# Mutating a nanobody against C. elegans tbc-8

The starting design was a 125-residue nanobody modelled against a largely helical face of tbc-8, a Rab GTPase-activating protein from Caenorhabditis elegans.

Target sequence: INTKEVRRMAWPYLLGLFEWNESPESRLEQFTSQYWQDIEEWRVLEAEVRRRDEEAFRAARARKAASPVREESCDVFEDPNEPTCSQHYDRENLITLFRANLHRIDKDVERCDRNLMFFSNKDNLESLRRVMYTYVRRNLEEGYTQGMCDLLAPLLVTFEDEALTLECFSLLMLRQRGKFPQRPGMSKCLLNLRSLIQVVDPQIYALISDIDYAQALSFAFRWFLLDFKRELSYECTYKVWEVIWAAQ

Starting nanobody: EVQLVESGGRLVRTGGSLRLSCAASGFRFDWHAMGWFRQAPGKEREVVAAISDTGDFTQYADSVKGRFTISRDNAKNTVYLQMNSLKPEDTAVYYCARDESHGEEFYTPSAYDYWGQGTQVTVSS

The two are predicted to dock like this:
Amino acid sequence: INTKEVRRMAWPYLLGLFEWNESPESRLEQFTSQYWQDIEEWRVLEAEVRRRDEEAFRAARARKAASPVREESCDVFEDPNEPTCSQHYDRENLITLFRANLHRIDKDVERCDRNLMFFSNKDNLESLRRVMYTYVRRNLEEGYTQGMCDLLAPLLVTFEDEALTLECFSLLMLRQRGKFPQRPGMSKCLLNLRSLIQVVDPQIYALISDIDYAQALSFAFRWFLLDFKRELSYECTYKVWEVIWAAQ
Amino acid sequence: EVQLVESGGRLVRTGGSLRLSCAASGFRFDWHAMGWFRQAPGKEREVVAAISDTGDFTQYADSVKGRFTISRDNAKNTVYLQMNSLKPEDTAVYYCARDESHGEEFYTPSAYDYWGQGTQVTVSS
């Protein structure tokens, strides 16, 4: 069994998707079924986004001819219904919000690490896009943040299963949103983790010793992991992630 | 790794015809509107024609309307500019460009994020 096969089996447990005594076969089937149902739902929204892009193109000359200086007067009260609580928008607002997110996702997927053979295959880039679209559809209040594709890509490369990738990514995102309070105990744990990396893999330790690992993880965990990935090989990145995940 | 490669520019006589091609790679071609721009010496780059991602809608500068035709073949990731009834004022370097505005504007260079290297078209008197 190679390292990738071990990671494929272990990472769902390290991320907390499954309990260590759990045999997850029926849950995996449920995840796959739900994933493709979610895709069917947002494909309808995606089609509307594409129609909006086409209509904007068709109408662009008329907008230029109408004069660009008066744009603000029509929409000063632009949200006809102020959202007073966390209710979902109507269909029109949903499509508008999804459009903005899809445009951001498409740009990042286009730039995602193209030096790996896995992503030289266009089908694998489309898998990445589908998983990211599905995540963002489930989490529209959060929306897409630049660099999310860089966190998603290693999971997809490892699992080669879109539904499992989505569920593990969702848990990874939850960890980042709530996991690193500004407490002395957390900084101490991160320093201990750094010392363990020194013992286990001195090559990774040498790479991360130039980074204030405790501070970065305390305040910008997602951004720290993105910068870390950009400066390390995938294998080094995976080892650091596994240590971080196990310490939780 | 987005690439746009123009070809087909050459010297032609007034009244002649010419077809430009732009081969695209490294992105989802059928999800982007595309444009042709031109720049004559000492002039600013100006839009010539643009085409929507499906090809269903086209837009033309007034100076070329009726003479030029933009088209695309999404199976070949290629956009074309057929230029007929060429005039000396059509002499310019012609650029293929990818729309970044998601259809919101086609007429300014700032709406486009990737550009080819250009192909020279010269129309002699």

Numbering runs sequentially along each chain, not by an antibody scheme. The binder's CDR1 lay against target Arg50, CDR2 gathered around target Glu54 and Phe57, and CDR3 made salt bridges to target Arg63, Arg99, Lys107 and Glu110. All structures and binding outcomes here were computed, and none was measured.

## 1. Phe106→Lys

Binder Phe106, in CDR3, rested against target Ala60 and Arg61. The prediction placed Phe106→Lys far below the starting design. No reliable pose emerged, but lysine plausibly gave up aromatic packing while bringing a positive charge near that arginine.

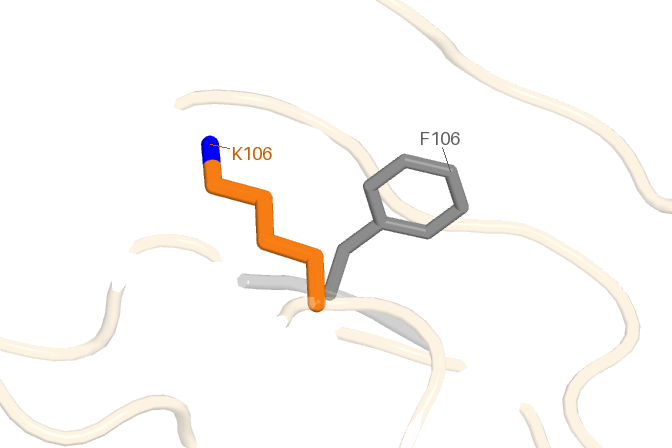
Phe106→Lys, with the old side chain gray and the new one orange; target residues are blue in close-ups, though none is near enough to draw here. Dashes in these pictures mark polar contacts in a single prediction; the discussion ignores those that don't recur across predictions.

## 2. Thr54→Ala

In CDR2, binder Thr54 touched target Glu54 and hydrogen-bonded to it through both backbone and side chain. Under Thr54→Ala, predicted binding was far worse than for the starting design. The complex was too uncertain to read, although losing the hydroxyl that engaged the carboxylate was a likely cause.

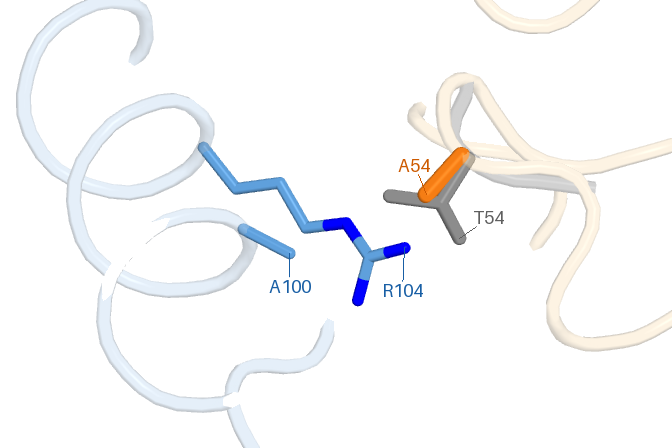
Thr54→Ala, shown with target Ala100 and Arg104.

## 3. Thr54→Asp

The same threonine, the partner of target Glu54, next became aspartate. This variant seemed, in the model, to bind far less strongly than the starting design. Its placement was unresolved, but aspartate would normally donate no side-chain hydrogen bond and could repel the glutamate.

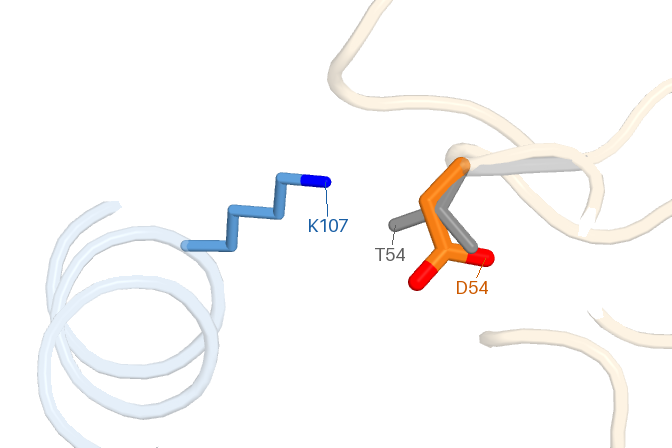
Thr54→Asp, shown with target Lys107.

## 4. Phe106→Asn

This trial replaced the binder ring lying on target Ala60 and Arg61 with a small, neutral amide. Modelled with the target, the variant appeared a much weaker binder than the starting design. It had no dependable pose. Since asparagine added no charge, loss of the ring looked like the problem it shared with lysine.

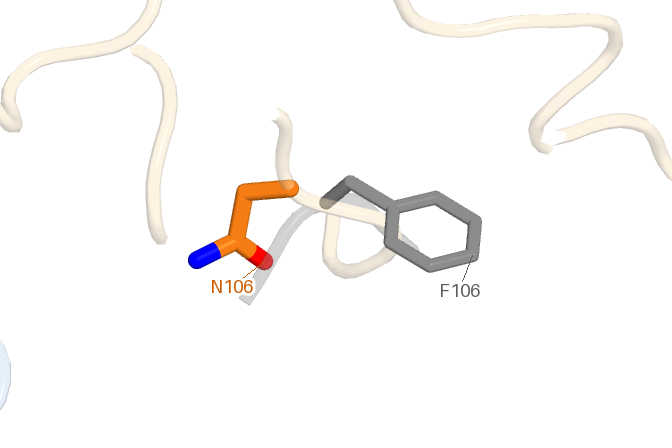
Phe106→Asn, with no target residue near enough to draw.

## 5. Phe106→Arg

Arginine then took the place of binder Phe106 beside target Ala60 and Arg61. The result was predicted to be a far poorer binder than the starting design, which remained the best design so far. No contacts could be trusted, but a long side chain with a flat, charged tip was apparently no substitute for a hydrophobic ring.

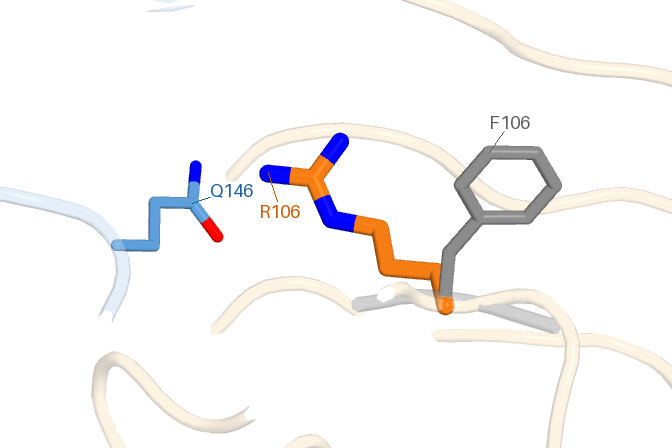
Phe106→Arg, shown with target Gln146.

## 6. Thr54→Ser

This mutation removed the methyl from binder Thr54 and left a hydroxyl, the group that had bonded to target Glu54. The prediction ranked it above the starting design, and it was carried forward.

Ser54 kept the backbone and side-chain hydrogen bonds but no longer packed against the glutamate. Binder Asp53 gained a backbone hydrogen bond to target Glu54, and binder Phe106 gained contact with target Phe57. Taken with alanine and aspartate, this suggested that the hydroxyl mattered, while dropping the methyl may have let the loop settle.

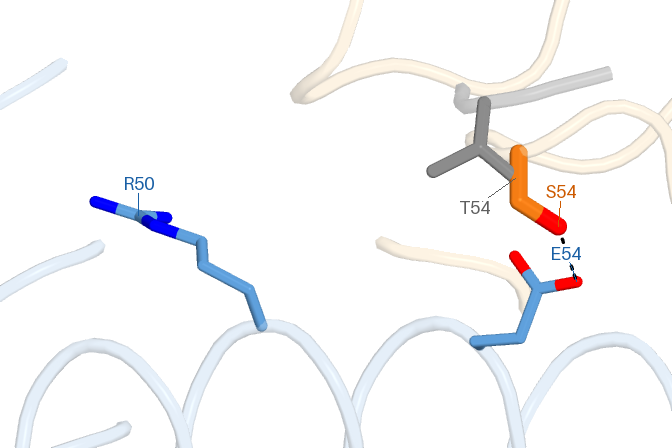
Thr54→Ser, shown with target Arg50 and Glu54.

## 7. Gly103→Val

Binder Gly103, in CDR3, only grazed target Asp53, Ala56, Phe57 and Ala60. With valine there, computed binding was far worse than for the best design so far. The model settled on no clear arrangement. There may have been no room for a branched side chain, or the loop may have needed glycine's backbone freedom.

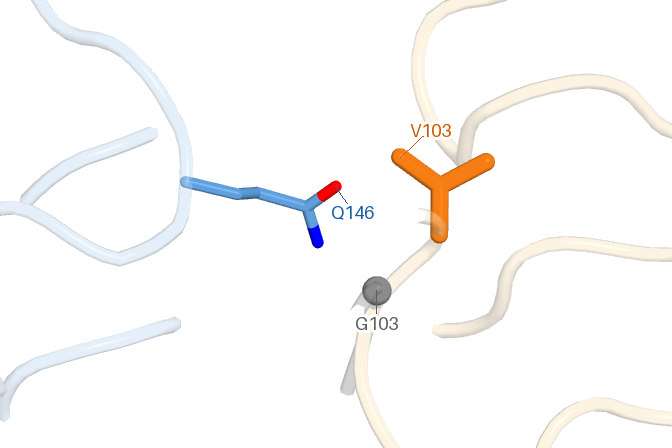
Gly103→Val, shown with target Gln146.

## 8. His102→Arg

Next door, binder His102 lay against target Asp53 and His103, hydrogen-bonding to the latter and, through its backbone, to target Arg99. The arginine variant was predicted to bind much less strongly than the best design so far. Its contacts were uncertain, but a longer, positive side chain probably fitted poorly where the compact ring had sat.

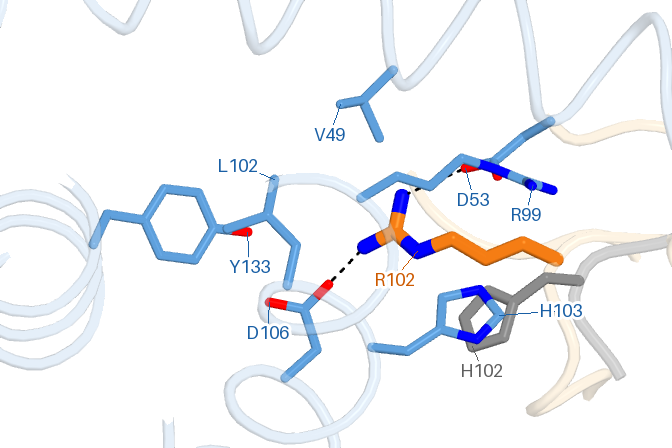
His102→Arg, with surrounding target residues including Asp53, Arg99, His103 and Asp106.

## 9. Trp31→Asp

In the best design so far, CDR1 residue Trp31 leaned on target Arg50, Asp106 and Arg129. Modelled in complex, the aspartate variant looked a far weaker binder. No convincing pose was found. Any attraction to the arginines presumably could not replace the broad surface of the indole.

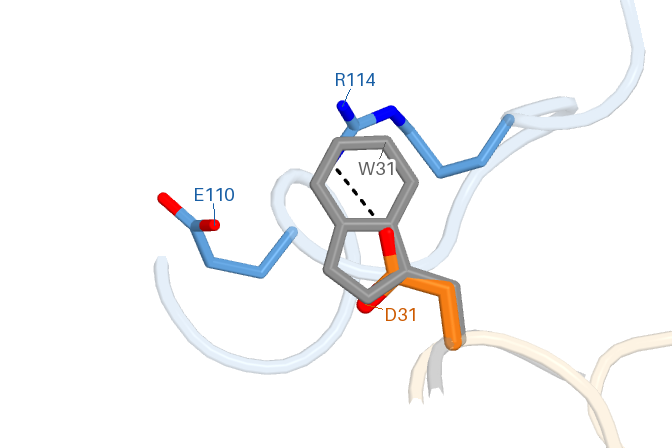
Trp31→Asp, shown with target Glu110 and Arg114.

## 10. Phe57→Tyr

The binder's own Phe57, in CDR2, packed against target Glu54, Phe57 and Arg58. Tyrosine there gave a better predicted binder than the best design so far, and was kept alongside Ser54.

The ring still lay on target Phe57 and Arg58, though not on Glu54 in this model. A hydroxyl might suit such polar surroundings, but no new hydrogen bond appeared, and the contacts did not explain the gain.

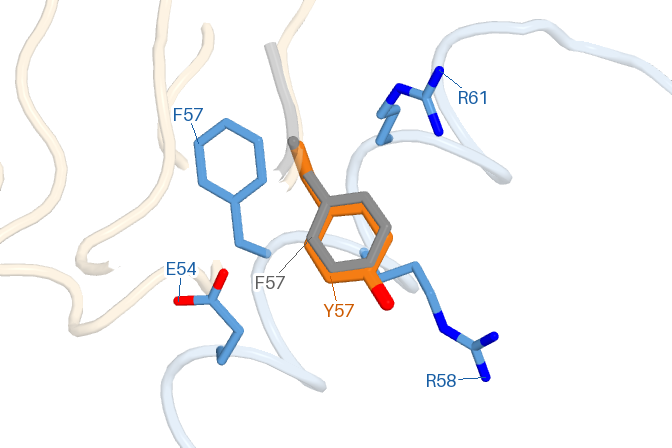
Binder Phe57→Tyr, shown with target Glu54, Phe57, Arg58 and Arg61.

## 11. Glu104→Gln

Binder Glu104, in CDR3, touched target Ala56, formed a salt bridge with target Arg99 and bonded through its backbone to target Arg63. The calculation put Glu104→Gln far below the best design so far.

Of those contacts, glutamine retained only the backbone bond. Elsewhere, binder Thr58 lost its backbone bond to target Arg61, while binder Gln59 traded packing on that arginine for a hydrogen bond and gained contacts with target Phe57. Because glutamine is close to glutamate in shape, the missing charge was the likeliest cause.

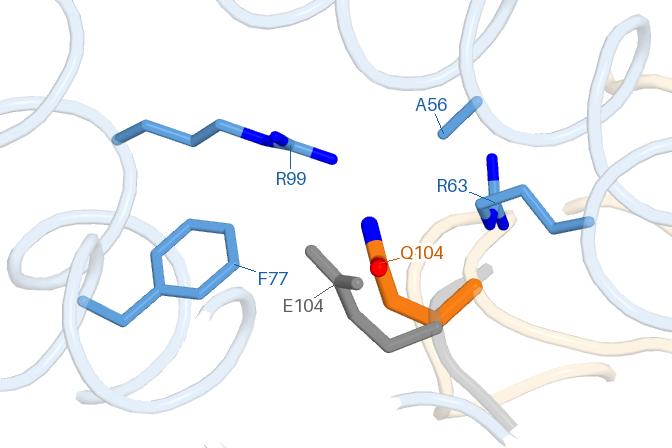
Glu104→Gln, shown with target Ala56, Arg63, Phe77 and Arg99.

## 12. Asp53→Arg/Glu104→Leu

Binder Asp53, in CDR2, sat near the like charges of target Asp53 and Glu54, bonding to the latter through its backbone, while binder Glu104 paired with target Arg99. Under the double mutation, predicted binding was far worse than for the best design so far. There was no trustworthy pose. Removing the salt bridge could have been enough, given trial 11, but neither mutation was tested alone.

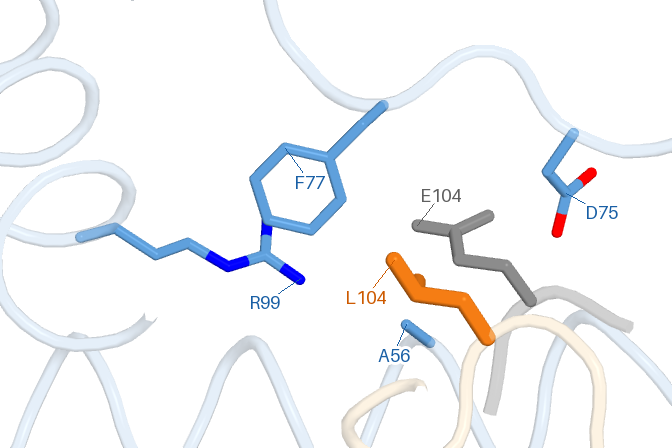
Glu104→Leu in the double mutant, shown with target Ala56, Asp75, Phe77 and Arg99.

## 13. Ala50→Tyr/Asp53→Phe

Two CDR2 residues became aromatic: Ala50, which touched target Phe57, and Asp53, beside the target's acidic pair. By prediction, this variant seemed to bind far less strongly than the best design so far.

The nanobody adopted a different pose. Its Tyr50 met target Met117 and Ser120, while its Phe53 lay against target Asp113, Asn121, Lys122 and Leu125 and shared a backbone hydrogen bond with Ser120. Tyrosine may have overcrowded the original site, although the two effects could not be separated.

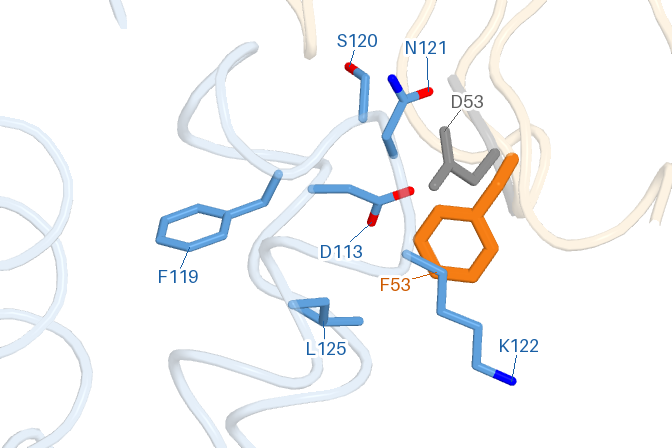
Asp53→Phe in the double mutant, shown with target Asp113, Phe119, Ser120, Asn121, Lys122 and Leu125.

## 14. Asp53→Trp/Gln59→Trp

Tryptophan replaced both binder Asp53, near target Asp53 and Glu54, and CDR2 residue Gln59, which rested on target Arg61. In the modelled complex, this variant appeared a stronger binder than the best design so far, and both mutations were kept.

Trp53 packed against target Arg50 and Glu54, retained the backbone bond to Glu54, and added hydrogen bonds to that glutamate and the Arg50 backbone. Trp59 spanned target Arg61 and Lys64, and binder Asp30 gained a salt bridge to target Arg50. Reduced repulsion and broader packing may both have helped, but neither mutation could be credited alone.

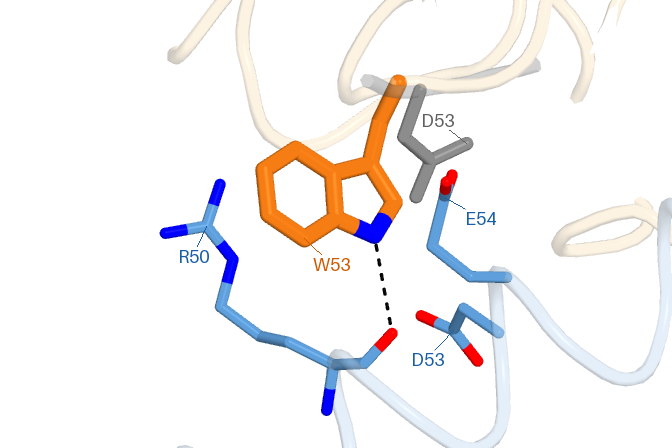
Binder Asp53→Trp in the double mutant, shown with target Arg50, Asp53 and Glu54.

## What tbc-8 wants from a binder

The best design overall carried Asp53→Trp/Thr54→Ser/Phe57→Tyr/Gln59→Trp. It ranked far above the start in predicted binding, with a confidently modelled interface.

Final nanobody: EVQLVESGGRLVRTGGSLRLSCAASGFRFDWHAMGWFRQAPGKEREVVAAISWSGDYTWYADSVKGRFTISRDNAKNTVYLQMNSLKPEDTAVYYCARDESHGEEFYTPSAYDYWGQGTQVTVSS

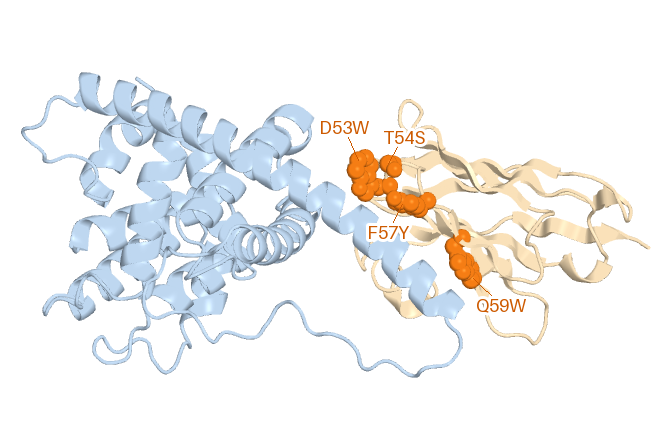
The whole final complex, with the target pale blue, the binder pale orange and side chains that differ from the start as orange spheres.

The predictions favored a small hydroxyl at binder position 54 for target Glu54, and a negative charge at binder 104 for target Arg99. Around those anchors they favored aromatic binder residues lying against the target's long, charged side chains: Trp31, Tyr57, Phe106 and, as a pair, Trp53 and Trp59. In CDR3, they also preferred histidine to arginine at 102 and glycine to valine at 103.

They disfavored losing the hydroxyl at binder 54, neutralizing 104 and, less certainly, adding bulk at 50. Although this target surface is highly charged, every tested swap of a binder ring for a charged or amide side chain was predicted to weaken binding greatly.